The target is a phage tail protein from Pseudomonadota.

Target sequence: MKVEKRTIDALADSLAFHAYHFPGTTCTVAIAVMPDGFVAGTGKSACIDPAQFNSDTGYDIAVENARTDAVNRLWEMEGYRLKQAAKQNTL

Starting nanobody, numbered sequentially along the chain: QVQLVESGGGLVQAGDSLRLSCAASGRTFSLYPMGWFRQAPGKERERVASISISGSFTDYADSVKGRFTISRDNAKRTLYLQMNTLKPEDTAVYYCAAQSFSGKTYWGQGTQVTVSS

All structures here are modelled, and their effects on binding are predicted rather than measured.

## Positions 101 and 102

Q: With the starting nanobody as the reference, what do F101->L and S102->T do in CDR3?

A: They are expected to reduce affinity greatly. Originally F101 lies against the target's F17, Y59, V63 and E64, and S102 hydrogen-bonds to its D60. The variant cannot be placed reliably, so its contacts are unknown.

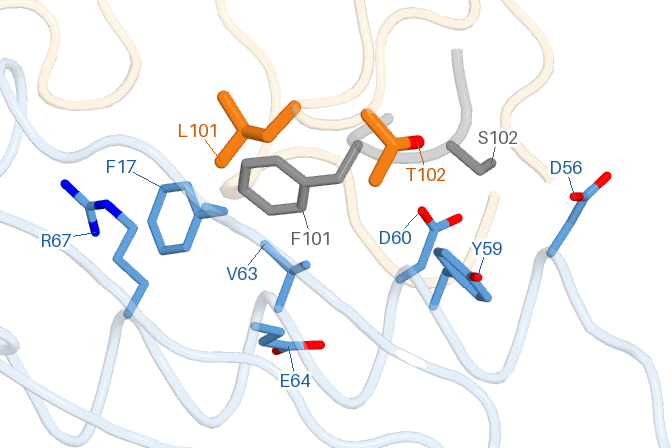
F101->L and S102->T near target F17, Y59 and D60, with old side chains gray, new ones orange and target residues blue. In every panel, a dashed line is a polar contact in that particular model; only those that persist from model to model count as bonds in the text.

## Positions 32 and 53

Q: What about Y32->I in CDR1 with I53->P in CDR2?

A: This variant is predicted to bind more weakly. Y32 only grazed the target, and I32 makes no lasting contact. Proline has no amide hydrogen, which may explain why position 53 loses its backbone hydrogen bond to target D13. It also leaves target R67, and the binder shifts.

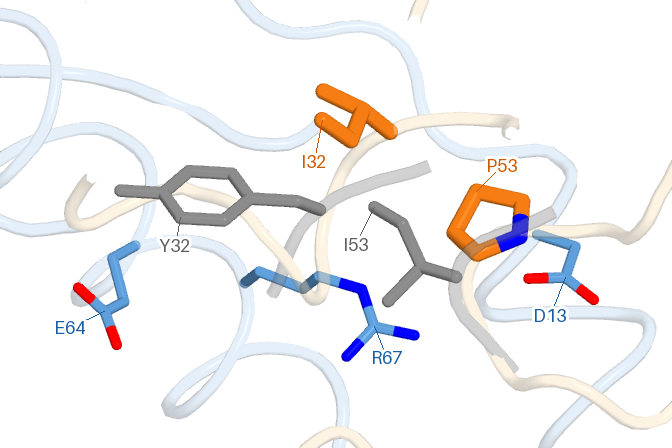
I53->P and Y32->I with target D13, E64 and R67.

## Positions 52 and 55

Q: How do the CDR2 mutations S52->R and G55->S fare?

A: The predicted effect is strongly negative. Both original residues hydrogen-bond to target D13, and the variant has no dependable placement. Arginine may be too bulky here despite its complementary charge, but the pair does not isolate it.

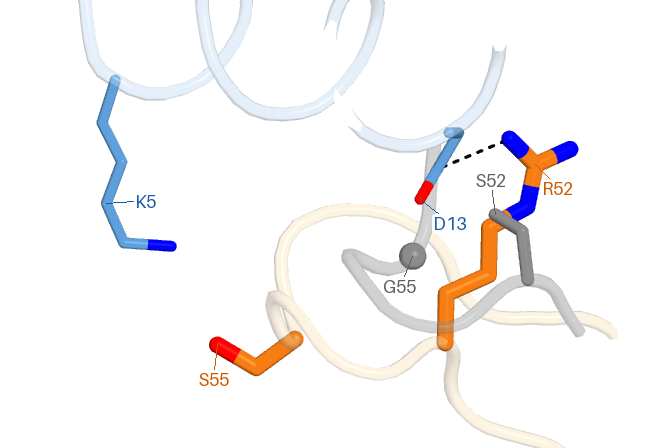
S52->R and G55->S near target K5 and D13.

## Positions 55 and 100

Q: Suppose G55->F in CDR2 accompanies S100->R in CDR3?

A: Together they are expected to reduce affinity. R100 replaces a hydrogen bond to target D60 with salt bridges to D56 and D60. However, the binder shifts, and its positions 53, 55 and 56 lose backbone bonds to target D13, perhaps outweighing that gain.

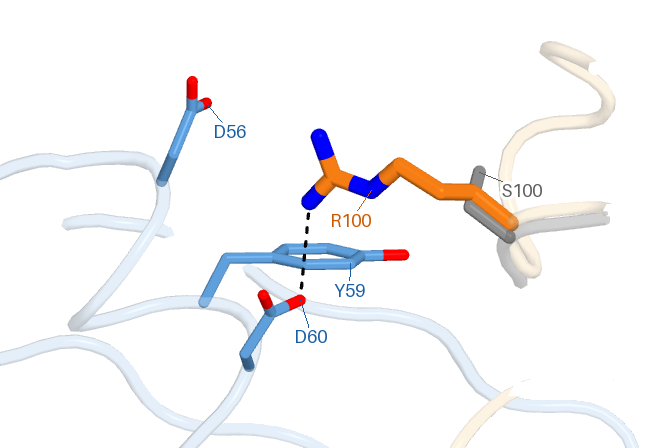
S100->R near target D56 and D60, with the old binder overlaid on the new pose.

## Position 56

Q: What does S56->N do alone in CDR2?

A: Binding is predicted to be much weaker. S56 nestles against target D9 and A10 and hydrogen-bonds to D13 through both backbone and side chain. The variant yields no trustworthy arrangement, suggesting that the larger asparagine does not fit.

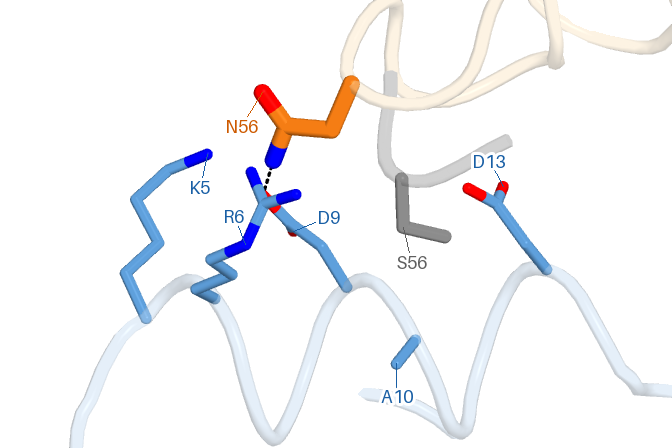
S56->N near target D9, A10 and D13.

## Positions 30 and 55

Q: What happens with S30->V in CDR1 and G55->S in CDR2?

A: The pair is expected to enhance affinity greatly, and becomes the reference. S30 had no stable contact, whereas V30 rests against target D60, I61 and E64. Its neighbors engage too: T28 reaches I61, L31's backbone bonds to E64, and Y32 bonds to D60. S55 retains glycine's backbone bond to D13. Nonpolar burial around valine is a plausible cause, though neither mutation is isolated.

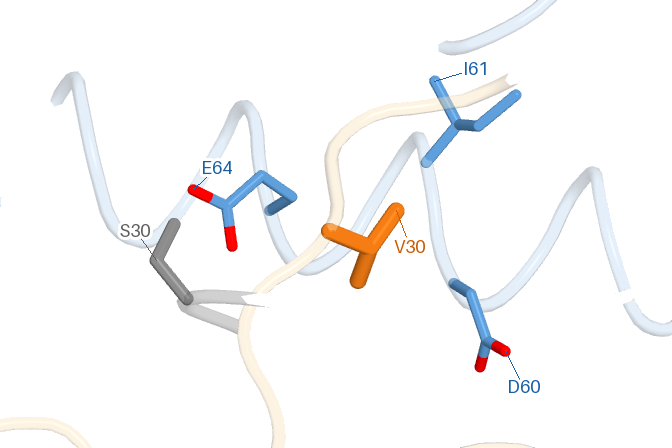
S30->V near target D60, I61 and E64, with the old binder overlaid on the new pose.

## Positions 53 and 106

Q: How do I53->A in CDR2 and Y106->T in CDR3 compare?

A: Their predicted effect is strongly negative. I53 leaned on target R67 and bonded to D13 through its backbone, while alanine scarcely reaches either. Position 106 goes from marginal contact to none that persists. V30 also leaves target D60 and I61, so isoleucine's bulk may help seat neighboring loops.

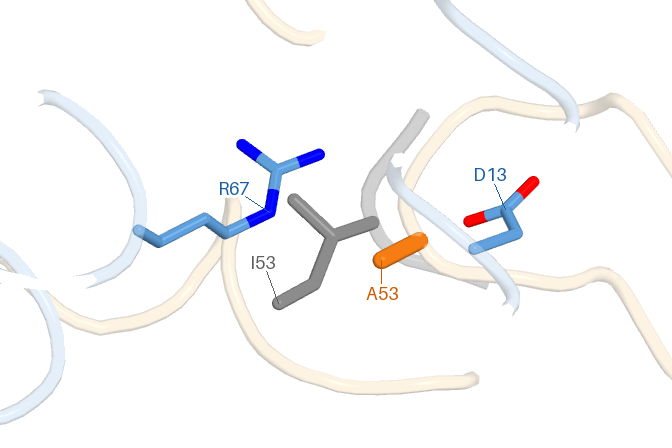
I53->A beside target D13 and R67.

## Positions 30 and 102

Q: What follows from V30->R in CDR1 and S102->Q in CDR3?

A: The variant is predicted to bind more weakly. R30 forms a salt bridge with target E64 but gives up valine's contact with D60 and I61. Q102 still meets target Y59 but loses serine's hydrogen bonds to D56 and D60. The new charge pair apparently cannot make up the difference.

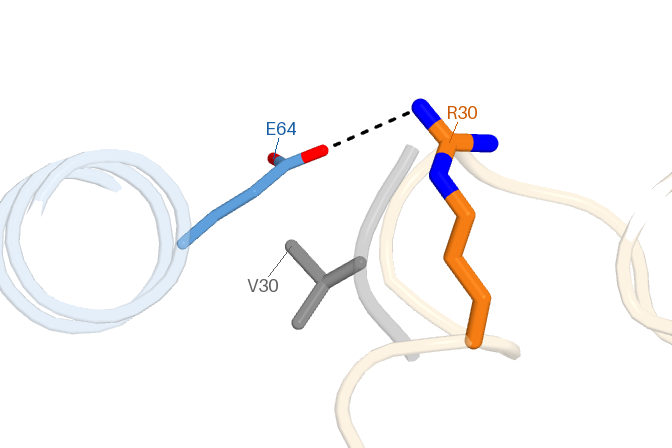
V30->R beside target E64, with the old binder overlaid on the new pose.

## A hydroxyl at 101

Q: What does F101->Y do in CDR3?

A: Predicted affinity is essentially unchanged, and F101 stays. Both rings sit against target F17, D60 and V63, with the same backbone bond to D60. The hydroxyl seems tolerated but finds no partner.

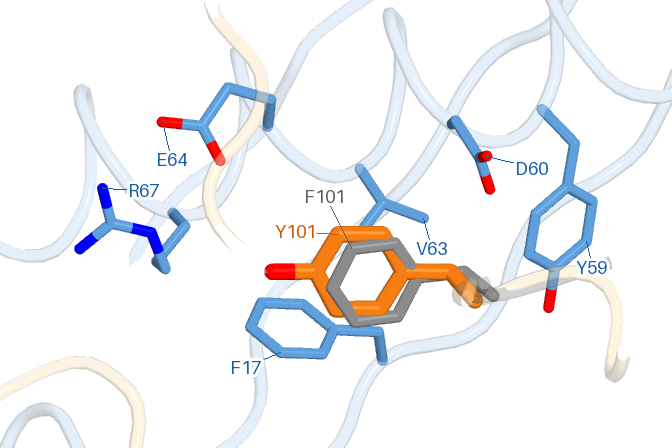
F101->Y near target F17, D60 and V63.

## Glycine at 101

Q: And F101->G?

A: This mutation is expected to reduce affinity. Glycine loses contact with target F17 and V63 and only brushes Y59 and D60. Binder positions 101 and 102 both lose backbone bonds to D60, suggesting that the ring covers nonpolar surface and steadies the loop.

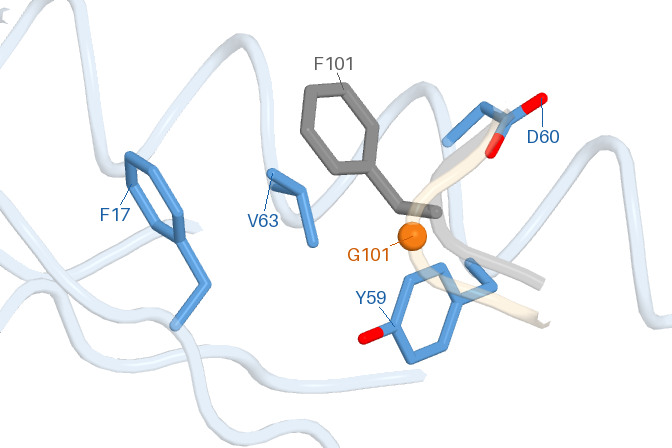
F101->G near target F17, Y59, D60 and V63.

## Positions 54 and 57

Q: What comes of S54->H and F57->K in CDR2?

A: The variant is predicted to bind more tightly and becomes the reference. H54 keeps serine's contacts with target D9 and D13, reaches A12, and hydrogen-bonds to R67. K57 bonds to the backbone of D13, which F57 hardly reached. Either could contribute, even as the binder's K104 loses a salt bridge to target D56.

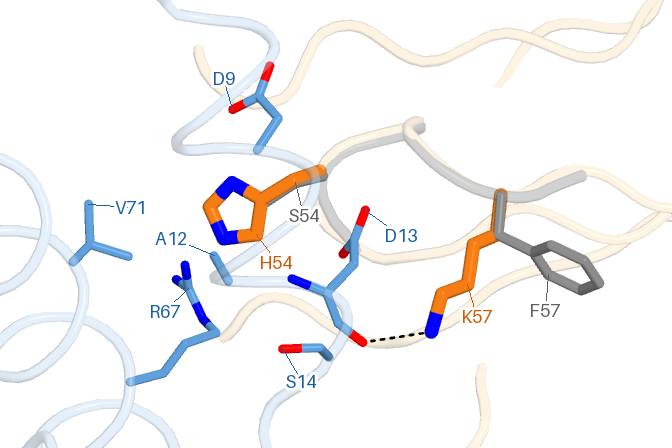
S54->H and F57->K near target D9, A12, D13 and R67.

## Position 54

Q: What if H54->T follows in CDR2?

A: The predicted effect is strongly negative. Threonine adds hydrogen bonds to target D9 and D13 but loses A12 and R67. In CDR1, T28 and V30 both leave target I61. That distant loss may matter, since the local contacts hardly explain so large a drop.

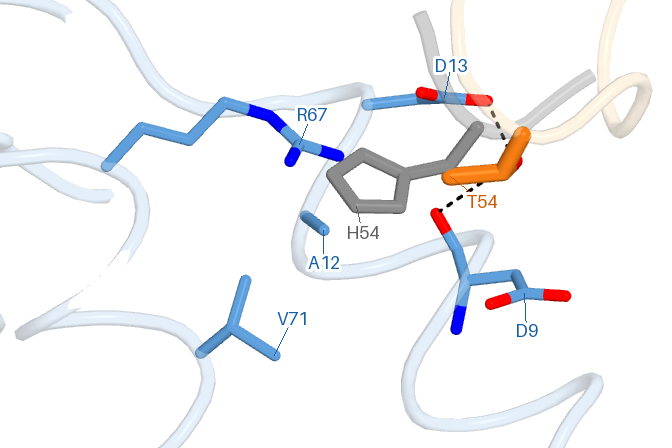
H54->T near target D9, A12, D13 and R67.

## Positions 31 and 101

Q: Where do L31->K in CDR1 and F101->A in CDR3 lead?

A: They are expected to reduce affinity sharply. K31 loses leucine's contact with target R67 and its backbone bond to E64, possibly because lysine and arginine repel. A101 still meets target Y59 and V63 but not F17. Binder T28 and V30 again lose I61.

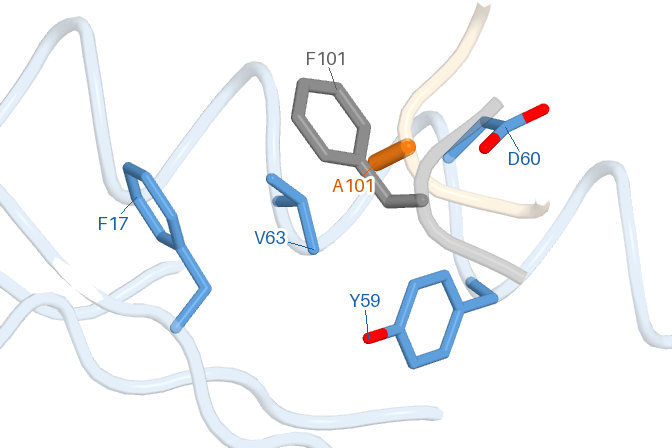
F101->A near target F17, Y59, D60 and V63.

## Positions 54 and 102

Q: How about H54->N in CDR2 with S102->M in CDR3?

A: Weaker binding is predicted. N54 stays against target D9 and D13 but misses A12 and R67. M102 keeps target Y59 but, lacking serine's hydroxyl, loses the hydrogen bond to D56. The two effects cannot be separated.

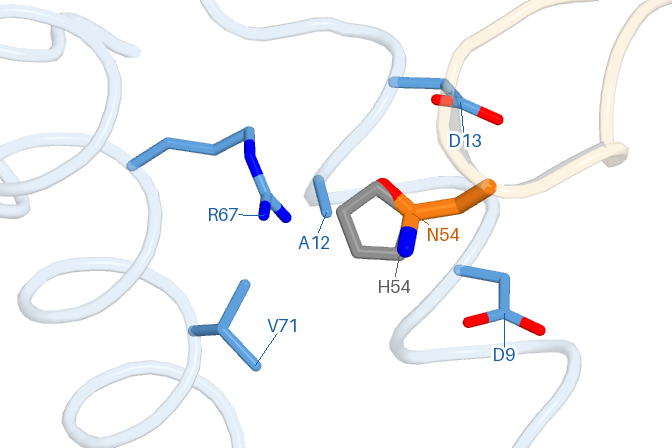
H54->N near target D9, A12, D13 and R67.

## Positions 54 and 100

Q: What is the effect of H54->A in CDR2 with S100->R in CDR3?

A: Affinity is expected to stay about the same, and the reference stands. A54 also loses target A12 and R67, while R100 turns a glancing contact with D60 into a salt bridge. Gain and loss may cancel, or both may be minor.

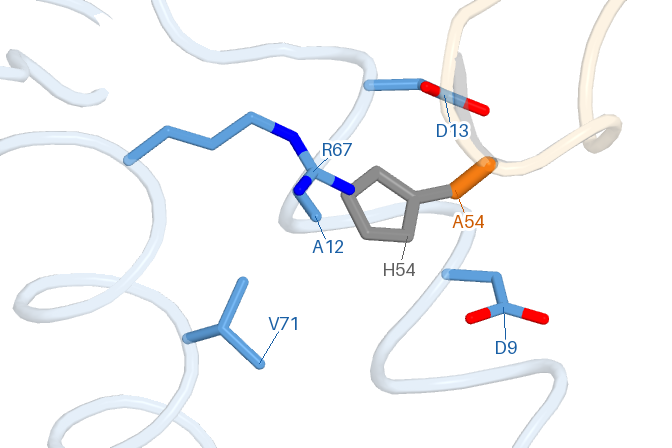
H54->A near target D9, A12, D13 and R67.

## Positions 30 and 56

Q: What do V30->L in CDR1 and S56->A in CDR2 bring?

A: Their predicted effect is negative. L30 meets the same target residues as valine, though neighboring T28 loses I61. A56 keeps its backbone bond to target D13 but loses the side-chain bond and contact with D9. The missing hydroxyl is a plausible cost.

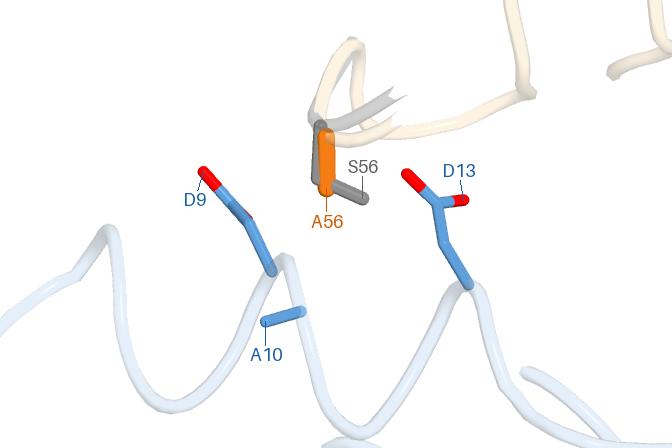
S56->A near target D9, A10 and D13.

## Position 102

Q: What does S102->R do alone in CDR3?

A: It is expected to enhance affinity, and this variant becomes the reference. R102 keeps target Y59 but loses serine's hydrogen bond to D56, as glutamine and methionine did, so contacts do not explain the gain. Its positive charge may suit nearby target D56 and D60, although no salt bridge appears.

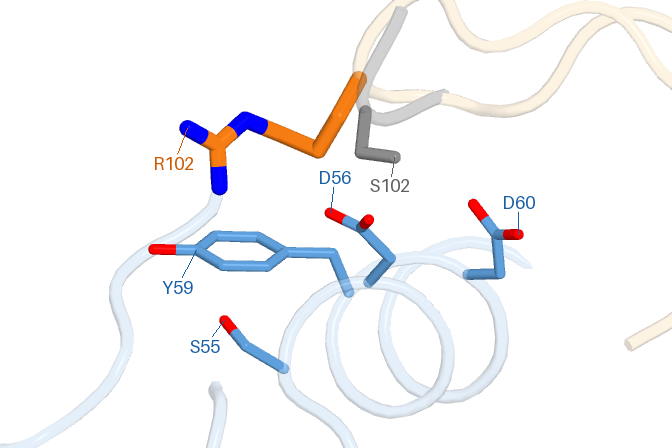
S102->R near target D56, Y59 and D60.

## Positions 31 and 100

Q: How do L31->V in CDR1 and S100->L in CDR3 turn out?

A: The variant is predicted to bind far more weakly. V31 retains the backbone bond to target E64, but this shorter side chain no longer reaches R67. L100, like serine, only skims target D60. Lost reach or a greasy group beside an acid could hurt, though neither clearly explains the size of the drop.

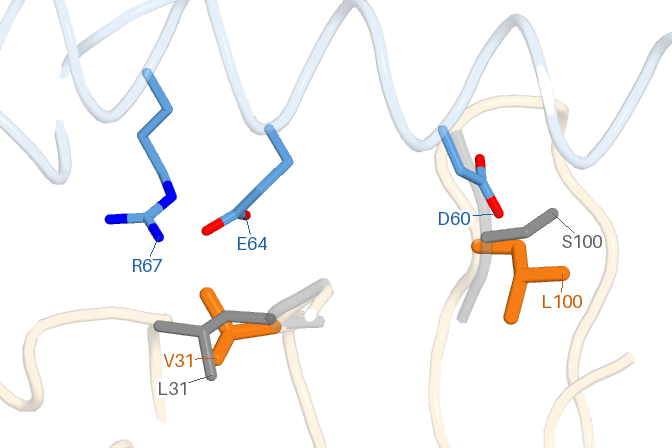
L31->V and S100->L near target D60, E64 and R67.

## What this target favors

The best design carries S30->V, S54->H, G55->S, F57->K and S102->R, and is predicted to bind far more tightly than the start.

Final sequence: QVQLVESGGGLVQAGDSLRLSCAASGRTFVLYPMGWFRQAPGKERERVASISIHSSKTDYADSVKGRFTISRDNAKRTLYLQMNTLKPEDTAVYYCAAQSFRGKTYWGQGTQVTVSS

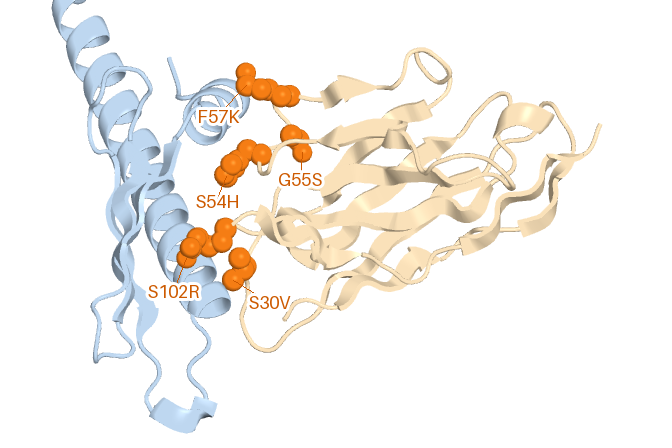
The final complex, with target pale blue, binder pale orange and changed side chains as orange spheres.

The predictions favor a CDR2 that surrounds target D13 with hydrogen bonds, using small hydroxyl side chains at binder positions 52 and 56 and the backbones of 53, 54 and 56. I53 supplies bulk against target R67. Histidine suits position 54, although alanine is tolerated alongside R100. S55 and K57 arrived with partner mutations and hold no steady contacts in the final model, so their contribution is uncertain.

Along the target helix carrying D60, I61 and E64, the predictions favor a compact nonpolar V30, supported by T28, with L31 reaching R67 and Y32 bonding to D60. In CDR3 they favor phenylalanine or tyrosine at 101, against target F17 and V63, and arginine at 102 beside Y59.

They argue against replacing S56 with asparagine, removing the ring at 101, or loosening CDR1's hold on target I61. Variants that crowd 52 or 55, or shorten 31 or 53, also fare poorly in prediction, though always with a second mutation. Extra salt bridges and hydrogen bonds are not expected to help when they displace the contacts that seat these loops.